# Reading an antibody interface on the cyclin-dependent kinases regulatory subunit

The starting design is an antibody Fv that sits across the strands and neighbouring loops of the cyclin-dependent kinases regulatory subunit from Sarcopterygii. All structures and binding outcomes here are computer predictions, not measurements.

Target: MAHKQIYYSDKYCDENYEYRHVMLPRELSKQVPKTHLMTEEEWRRLGVQQSLGWVHYMIHEPEPHILLFRRPLPKGQQK

Starting design: VH: QVQLVQSGAEVKKPGASVKVSCKAFGYTFTDYFMHWVRQAPGQGLEWVGWIYIRINITNYAQKFQGRVTMTRDTSISTAYMELSRLRSDDTAVYYCARSGLSSKAFDIWGQGTMVTVSS VL: DIQMTQSPSSVSASVGDRVTIACRASESVQWFLNWYQQRPGKAPQLLIYAADSLQSGVPSRFSGSGSGTDFTLTINSLQPEDFATYYCQQGKTLRLTFGGGTKLEIK

Binder residues are marked HC (heavy chain) or LC (light chain), and unmarked residues are the target's. Numbering runs sequentially along each chain.

In CDR-H3, HC Leu101 rests against His21, His60 and Ile66, while its backbone and HC Ser102 hydrogen-bond to Glu63. CDR-H2 covers Tyr12, Tyr19 and Met58, CDR-H1 meets Pro62, and the LC lies over Tyr7, Asp10 and Met23.

## CDR-L1 and CDR-H2

LC W31F shrinks a CDR-L1 tryptophan that lies against Met23. The variant's predicted binding parallels that of the starting design, which remains the template, meaning the best design so far. The phenylalanine touches Met1 and His3 instead, perhaps an even trade.

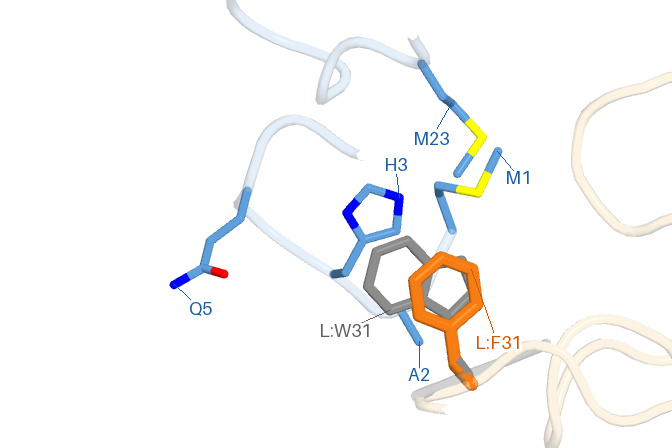
LC W31F is shown near Met1, His3 and Met23, with the old side chain gray, the new one orange and target residues blue. Here and below, any dashes link polar atoms that lie close in one sampled model; some don't hold up in repeat predictions, and the text doesn't count them.

HC Y52F+I57V alters two CDR-H2 residues: a tyrosine that only grazes Tyr12, Met58, His60 and Leu68, and an isoleucine contacting Tyr12, Cys13, Asp14 and Tyr19. Given both swaps, the binder is expected to bind better, and this becomes the template. HC Phe52 settles against Leu68, while HC Val57 keeps only Tyr19. Losing the hydroxyl may suit the nonpolar leucine, though this variant alone cannot assign credit.

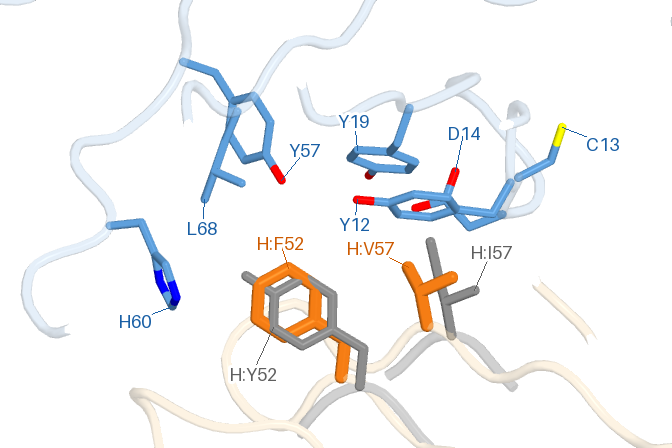
HC Y52F+I57V is shown with Tyr12, Tyr19, His60 and Leu68.

LC W31T puts a small polar residue in place of the tryptophan, which in this template touches both His3 and Met23. The model suggests that affinity stays where it was. Threonine finds no lasting contact, so the ring's packing probably contributes little.

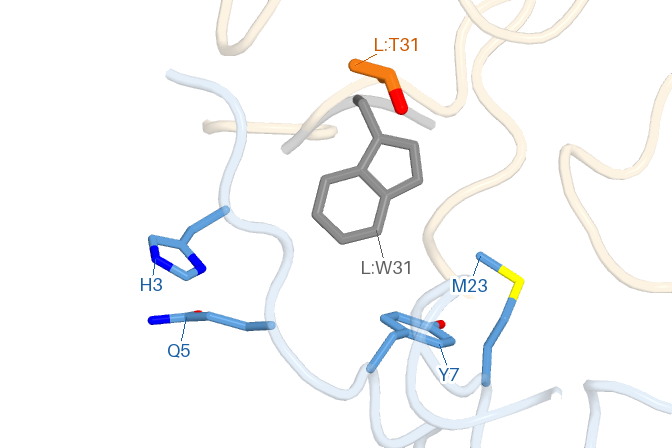
LC W31T is shown with His3, Gln5, Tyr7 and Met23.

LC W31N replaces the same ring on His3 and Met23 with an amide. Introduced into the template, it is a neutral change for predicted binding. Asparagine also holds no stable contact, again suggesting a permissive position.

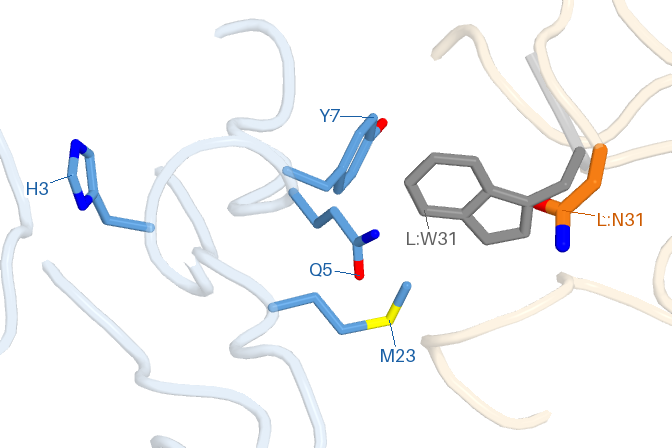
LC W31N appears beside His3, Gln5, Tyr7 and Met23.

## CDR-H3 and CDR-L3

HC L101G removes the side chain lying against His21, His60 and Ile66. In predicted binding, this variant underperforms the template by a wide margin. Glycine makes backbone hydrogen bonds to His21 and Glu63, and HC Phe52 picks up Met58, but these apparently cannot replace the leucine's hydrophobic packing. Glycine may also loosen the loop.

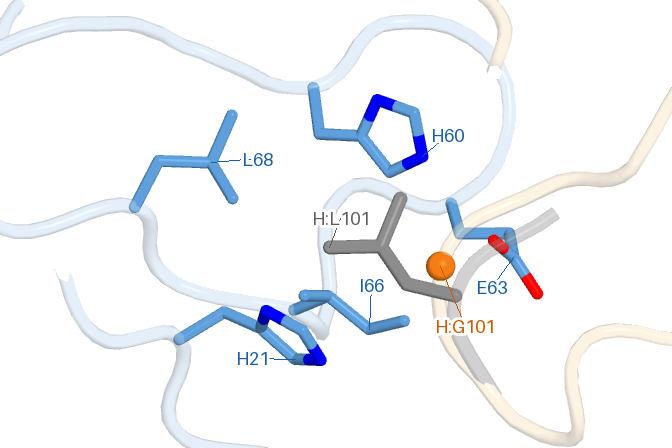
HC L101G is shown among His21, His60, Glu63 and Ile66.

HC L101T + LC K92M changes that leucine together with a CDR-L3 lysine whose backbone hydrogen-bonds to Tyr7. With this pair, the binder is expected to bind worse. Threonine retains His21, Ile66 and the backbone bond, and adds hydrogen bonds to His60 and Glu63. Methionine keeps the bond to Tyr7 and also leans against it. The smaller, more polar threonine is the plausible cost, but the swaps are not separated.

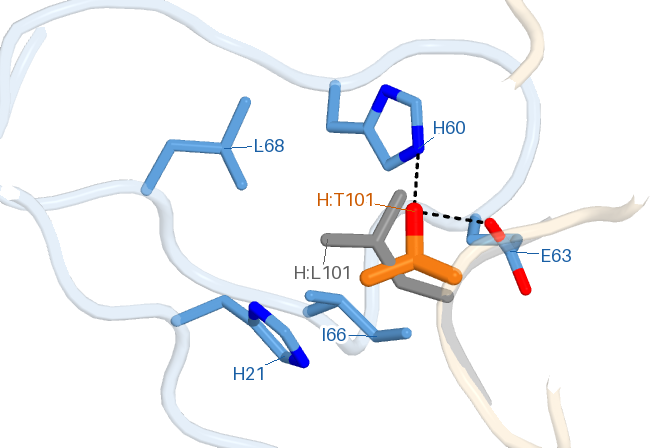
HC L101T is shown among His21, His60, Glu63 and Ile66.

## Around Tyr7, Pro62 and Met58

LC Q30F+W31Y replaces a glutamine that brushes Gln5 and Tyr7, plus the tryptophan on His3 and Met23. The model puts affinity about where it was. LC Phe30 now contacts Tyr7, while LC Tyr31 keeps only His3. Gain and loss may cancel, or both may be minor.

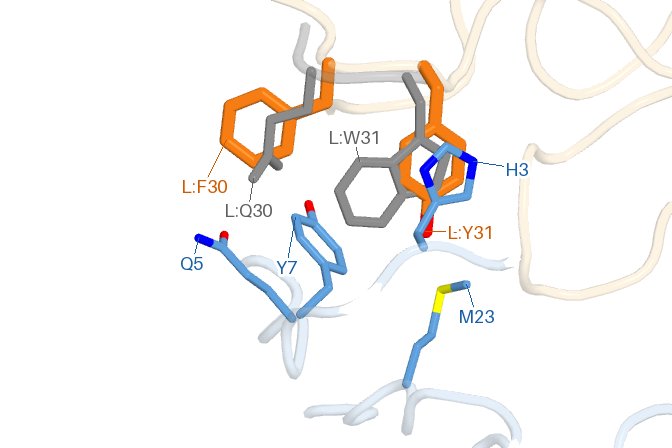
LC Q30F+W31Y appears with His3, Gln5, Tyr7 and Met23.

HC Y32F takes the hydroxyl off a CDR-H1 tyrosine resting on Pro62. In this binder, the swap is neutral for computed binding. The phenylalanine has no persistent contact, which suggests that this touch on Pro62 is dispensable.

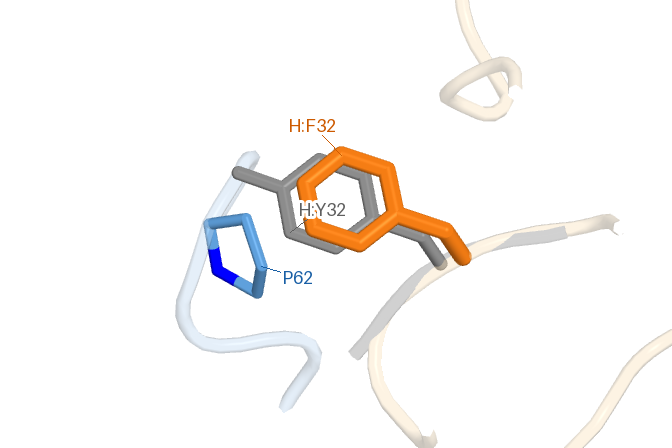
HC Y32F is shown beside Pro62.

HC R54Y + LC K92R changes the CDR-H2 arginine lying on Met58 and the lysine bonded to Tyr7. The variant's modelled binding parallels the template's. Both contacts survive, probably because a ring can cover methionine much as arginine's aliphatic stem can, and a backbone bond needs no particular side chain.

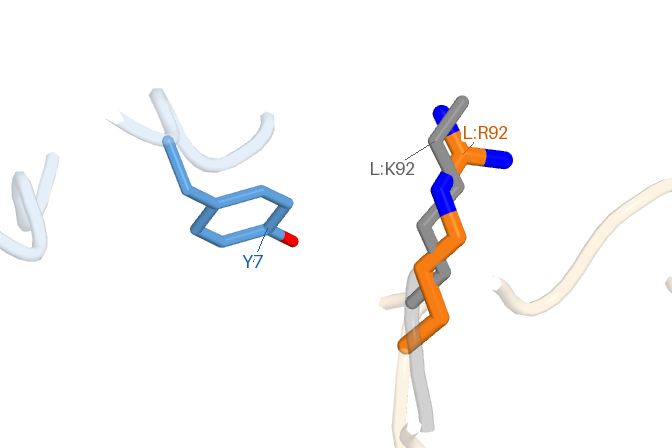
LC K92R is shown beside Tyr7.

LC K92F puts an aromatic ring where lysine offers Tyr7 only a backbone bond. Given this swap, the binder is predicted to bind better, and the variant becomes the template. LC Phe92 keeps the bond and adds packing against Tyr7. That ring contact apparently outweighs two losses: the HC Ser102 side-chain bond to Glu63 and the LC Trp31 contact with His3.

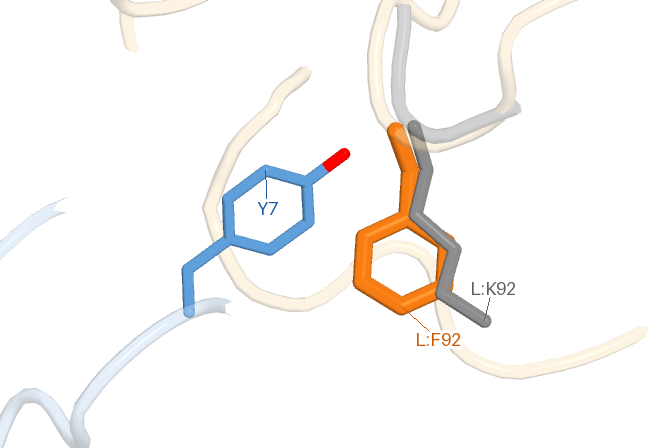
LC K92F is shown beside Tyr7.

## CDR-L2 and CDR-H2

LC D52E lengthens a CDR-L2 acid that has no stable target contact. The model suggests that this leaves affinity essentially unchanged. Glutamate keeps the charge and likewise finds no partner, and LC Trp31 regains His3 to no evident benefit.

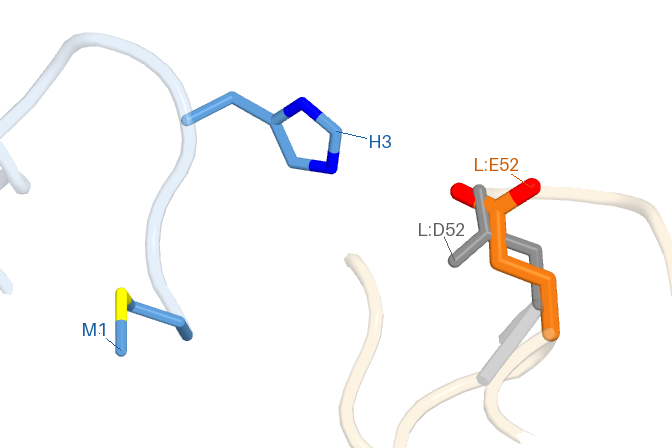
LC D52E appears with Met1 and His3.

HC R54L exchanges the arginine on Met58 for an uncharged, branched residue. Introduced here, it is neutral for predicted binding. Leucine still covers Met58, while HC Ser102 gains hydrogen bonds to Glu63 and His65. The position seems to supply packing surface, with charge mattering little.

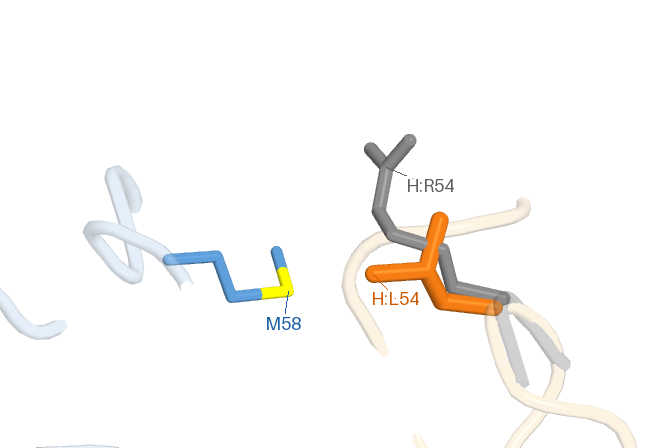
HC R54L is shown beside Met58.

HC F52Y restores the hydroxyl to the ring sitting on Leu68. This variant's computed binding underperforms the template's. Tyrosine only skims Tyr12, Tyr57, Met58, His60 and Leu68, supporting the idea that the hydroxyl keeps the ring from seating on nonpolar surface.

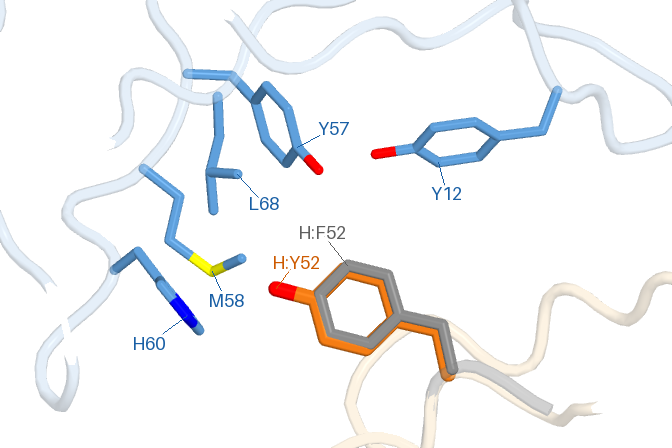
HC F52Y appears with Tyr12, Tyr57, Met58, His60 and Leu68.

## The HC loops and the Met23 patch

HC L101S+S102K replaces the leucine on His21, His60 and Ile66 and the adjacent serine, both backbone-bonded to Glu63. With these swaps, the binder is expected to bind far worse. The model cannot place this variant reliably, so no new contacts can be read. Losing the leucine fits the earlier pattern, though the long, charged lysine may also hurt.

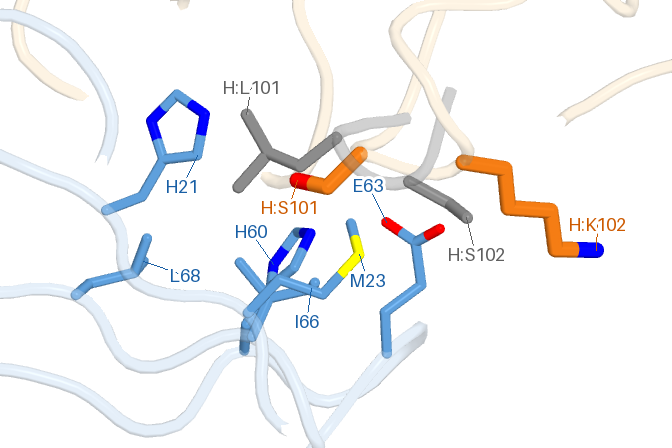
HC L101S+S102K is shown with His21, His60, Glu63 and Ile66.

HC F33L trims a CDR-H1 phenylalanine that makes no lasting target contact. The model suggests that affinity ends up higher, so the swap joins the template. Leucine makes no lasting contact either, although HC Ser102 recovers its side-chain bond to Glu63. The contacts do not really explain the gain, since that bond also returns with the neutral HC R54L. An indirect effect on loop packing is possible.

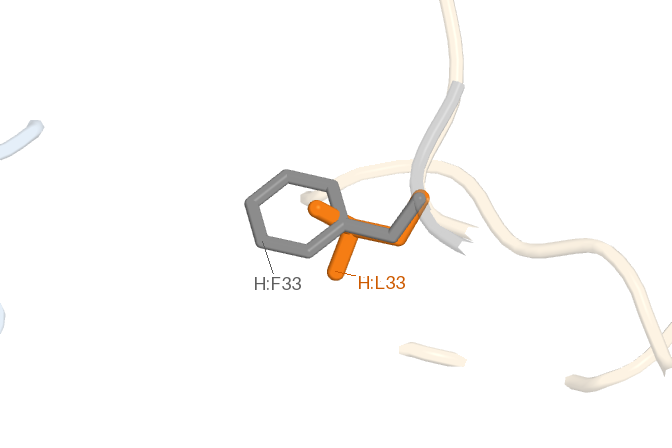
HC F33L is shown with no target residue near enough to draw.

LC F32M+T93S changes a CDR-L1 ring on Tyr7 and Met23 and a CDR-L3 threonine with no regular target partner. Together they are a neutral change for modelled binding. Methionine keeps both contacts, suggesting that a flexible nonpolar chain can stand in for the ring, and serine stays unengaged. Elsewhere, LC Trp31 regains His3 and HC Ser102 loses its side-chain bond to Glu63.

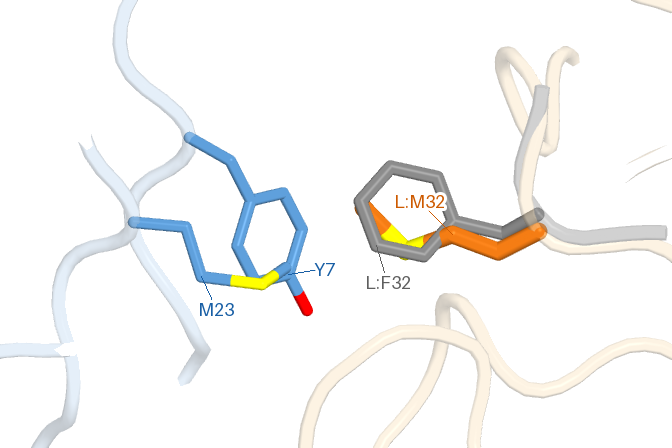
LC F32M appears with Tyr7 and Met23.

HC V57I returns the original isoleucine to CDR-H2, where valine now touches Tyr12 and Tyr19. The variant's predicted binding matches the template's, so valine stays. Isoleucine holds both tyrosines and adds Asp14. Alongside the HC F52Y result, this points to HC Y52F as the useful half of the earlier pair.

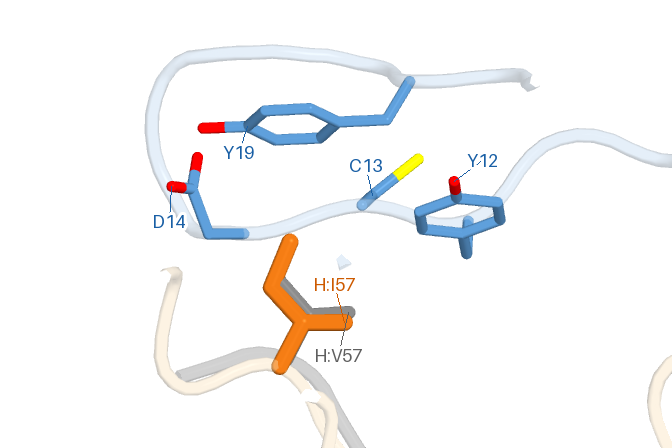
HC V57I is shown with Tyr12, Cys13, Asp14 and Tyr19.

## The whole interface

The best design carries HC F33L+Y52F+I57V and LC K92F. Its interface is modelled with confidence, and its predicted binding is far better than the starting design's.

Final design: VH: QVQLVQSGAEVKKPGASVKVSCKAFGYTFTDYLMHWVRQAPGQGLEWVGWIFIRINVTNYAQKFQGRVTMTRDTSISTAYMELSRLRSDDTAVYYCARSGLSSKAFDIWGQGTMVTVSS VL: DIQMTQSPSSVSASVGDRVTIACRASESVQWFLNWYQQRPGKAPQLLIYAADSLQSGVPSRFSGSGSGTDFTLTINSLQPEDFATYYCQQGFTLRLTFGGGTKLEIK

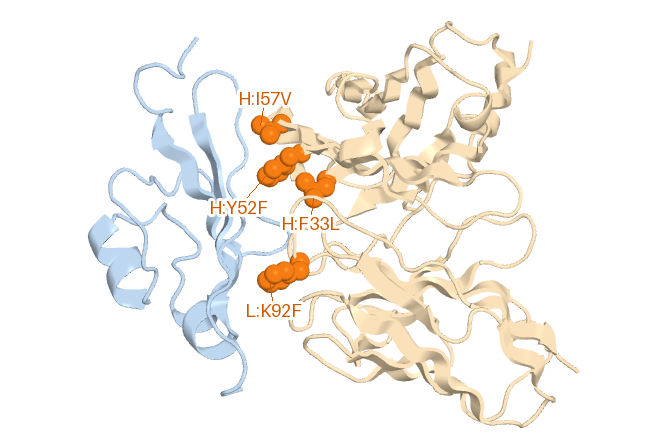
The final complex is shown with the target pale blue, the binder pale orange and the side chains that differ from the start as orange spheres.

The predictions favor nonpolar packing at three places: leucine at HC 101 against His21, His60 and Ile66, phenylalanine at HC 52 against Leu68, and phenylalanine at LC 92 against Tyr7. Backbone hydrogen bonds to Glu63 and Tyr7 accompany that packing. They also favor leucine over phenylalanine at HC 33, for reasons that remain unclear.

Other positions look more forgiving. LC 31 accepts aromatic or small polar residues, HC 54 covers Met58 with arginine, tyrosine or leucine, and HC 57 takes valine or isoleucine. What the predictions argue against is a hydroxyl on the HC 52 ring and, above all, a small or polar residue at HC 101, even one that brings extra hydrogen bonds.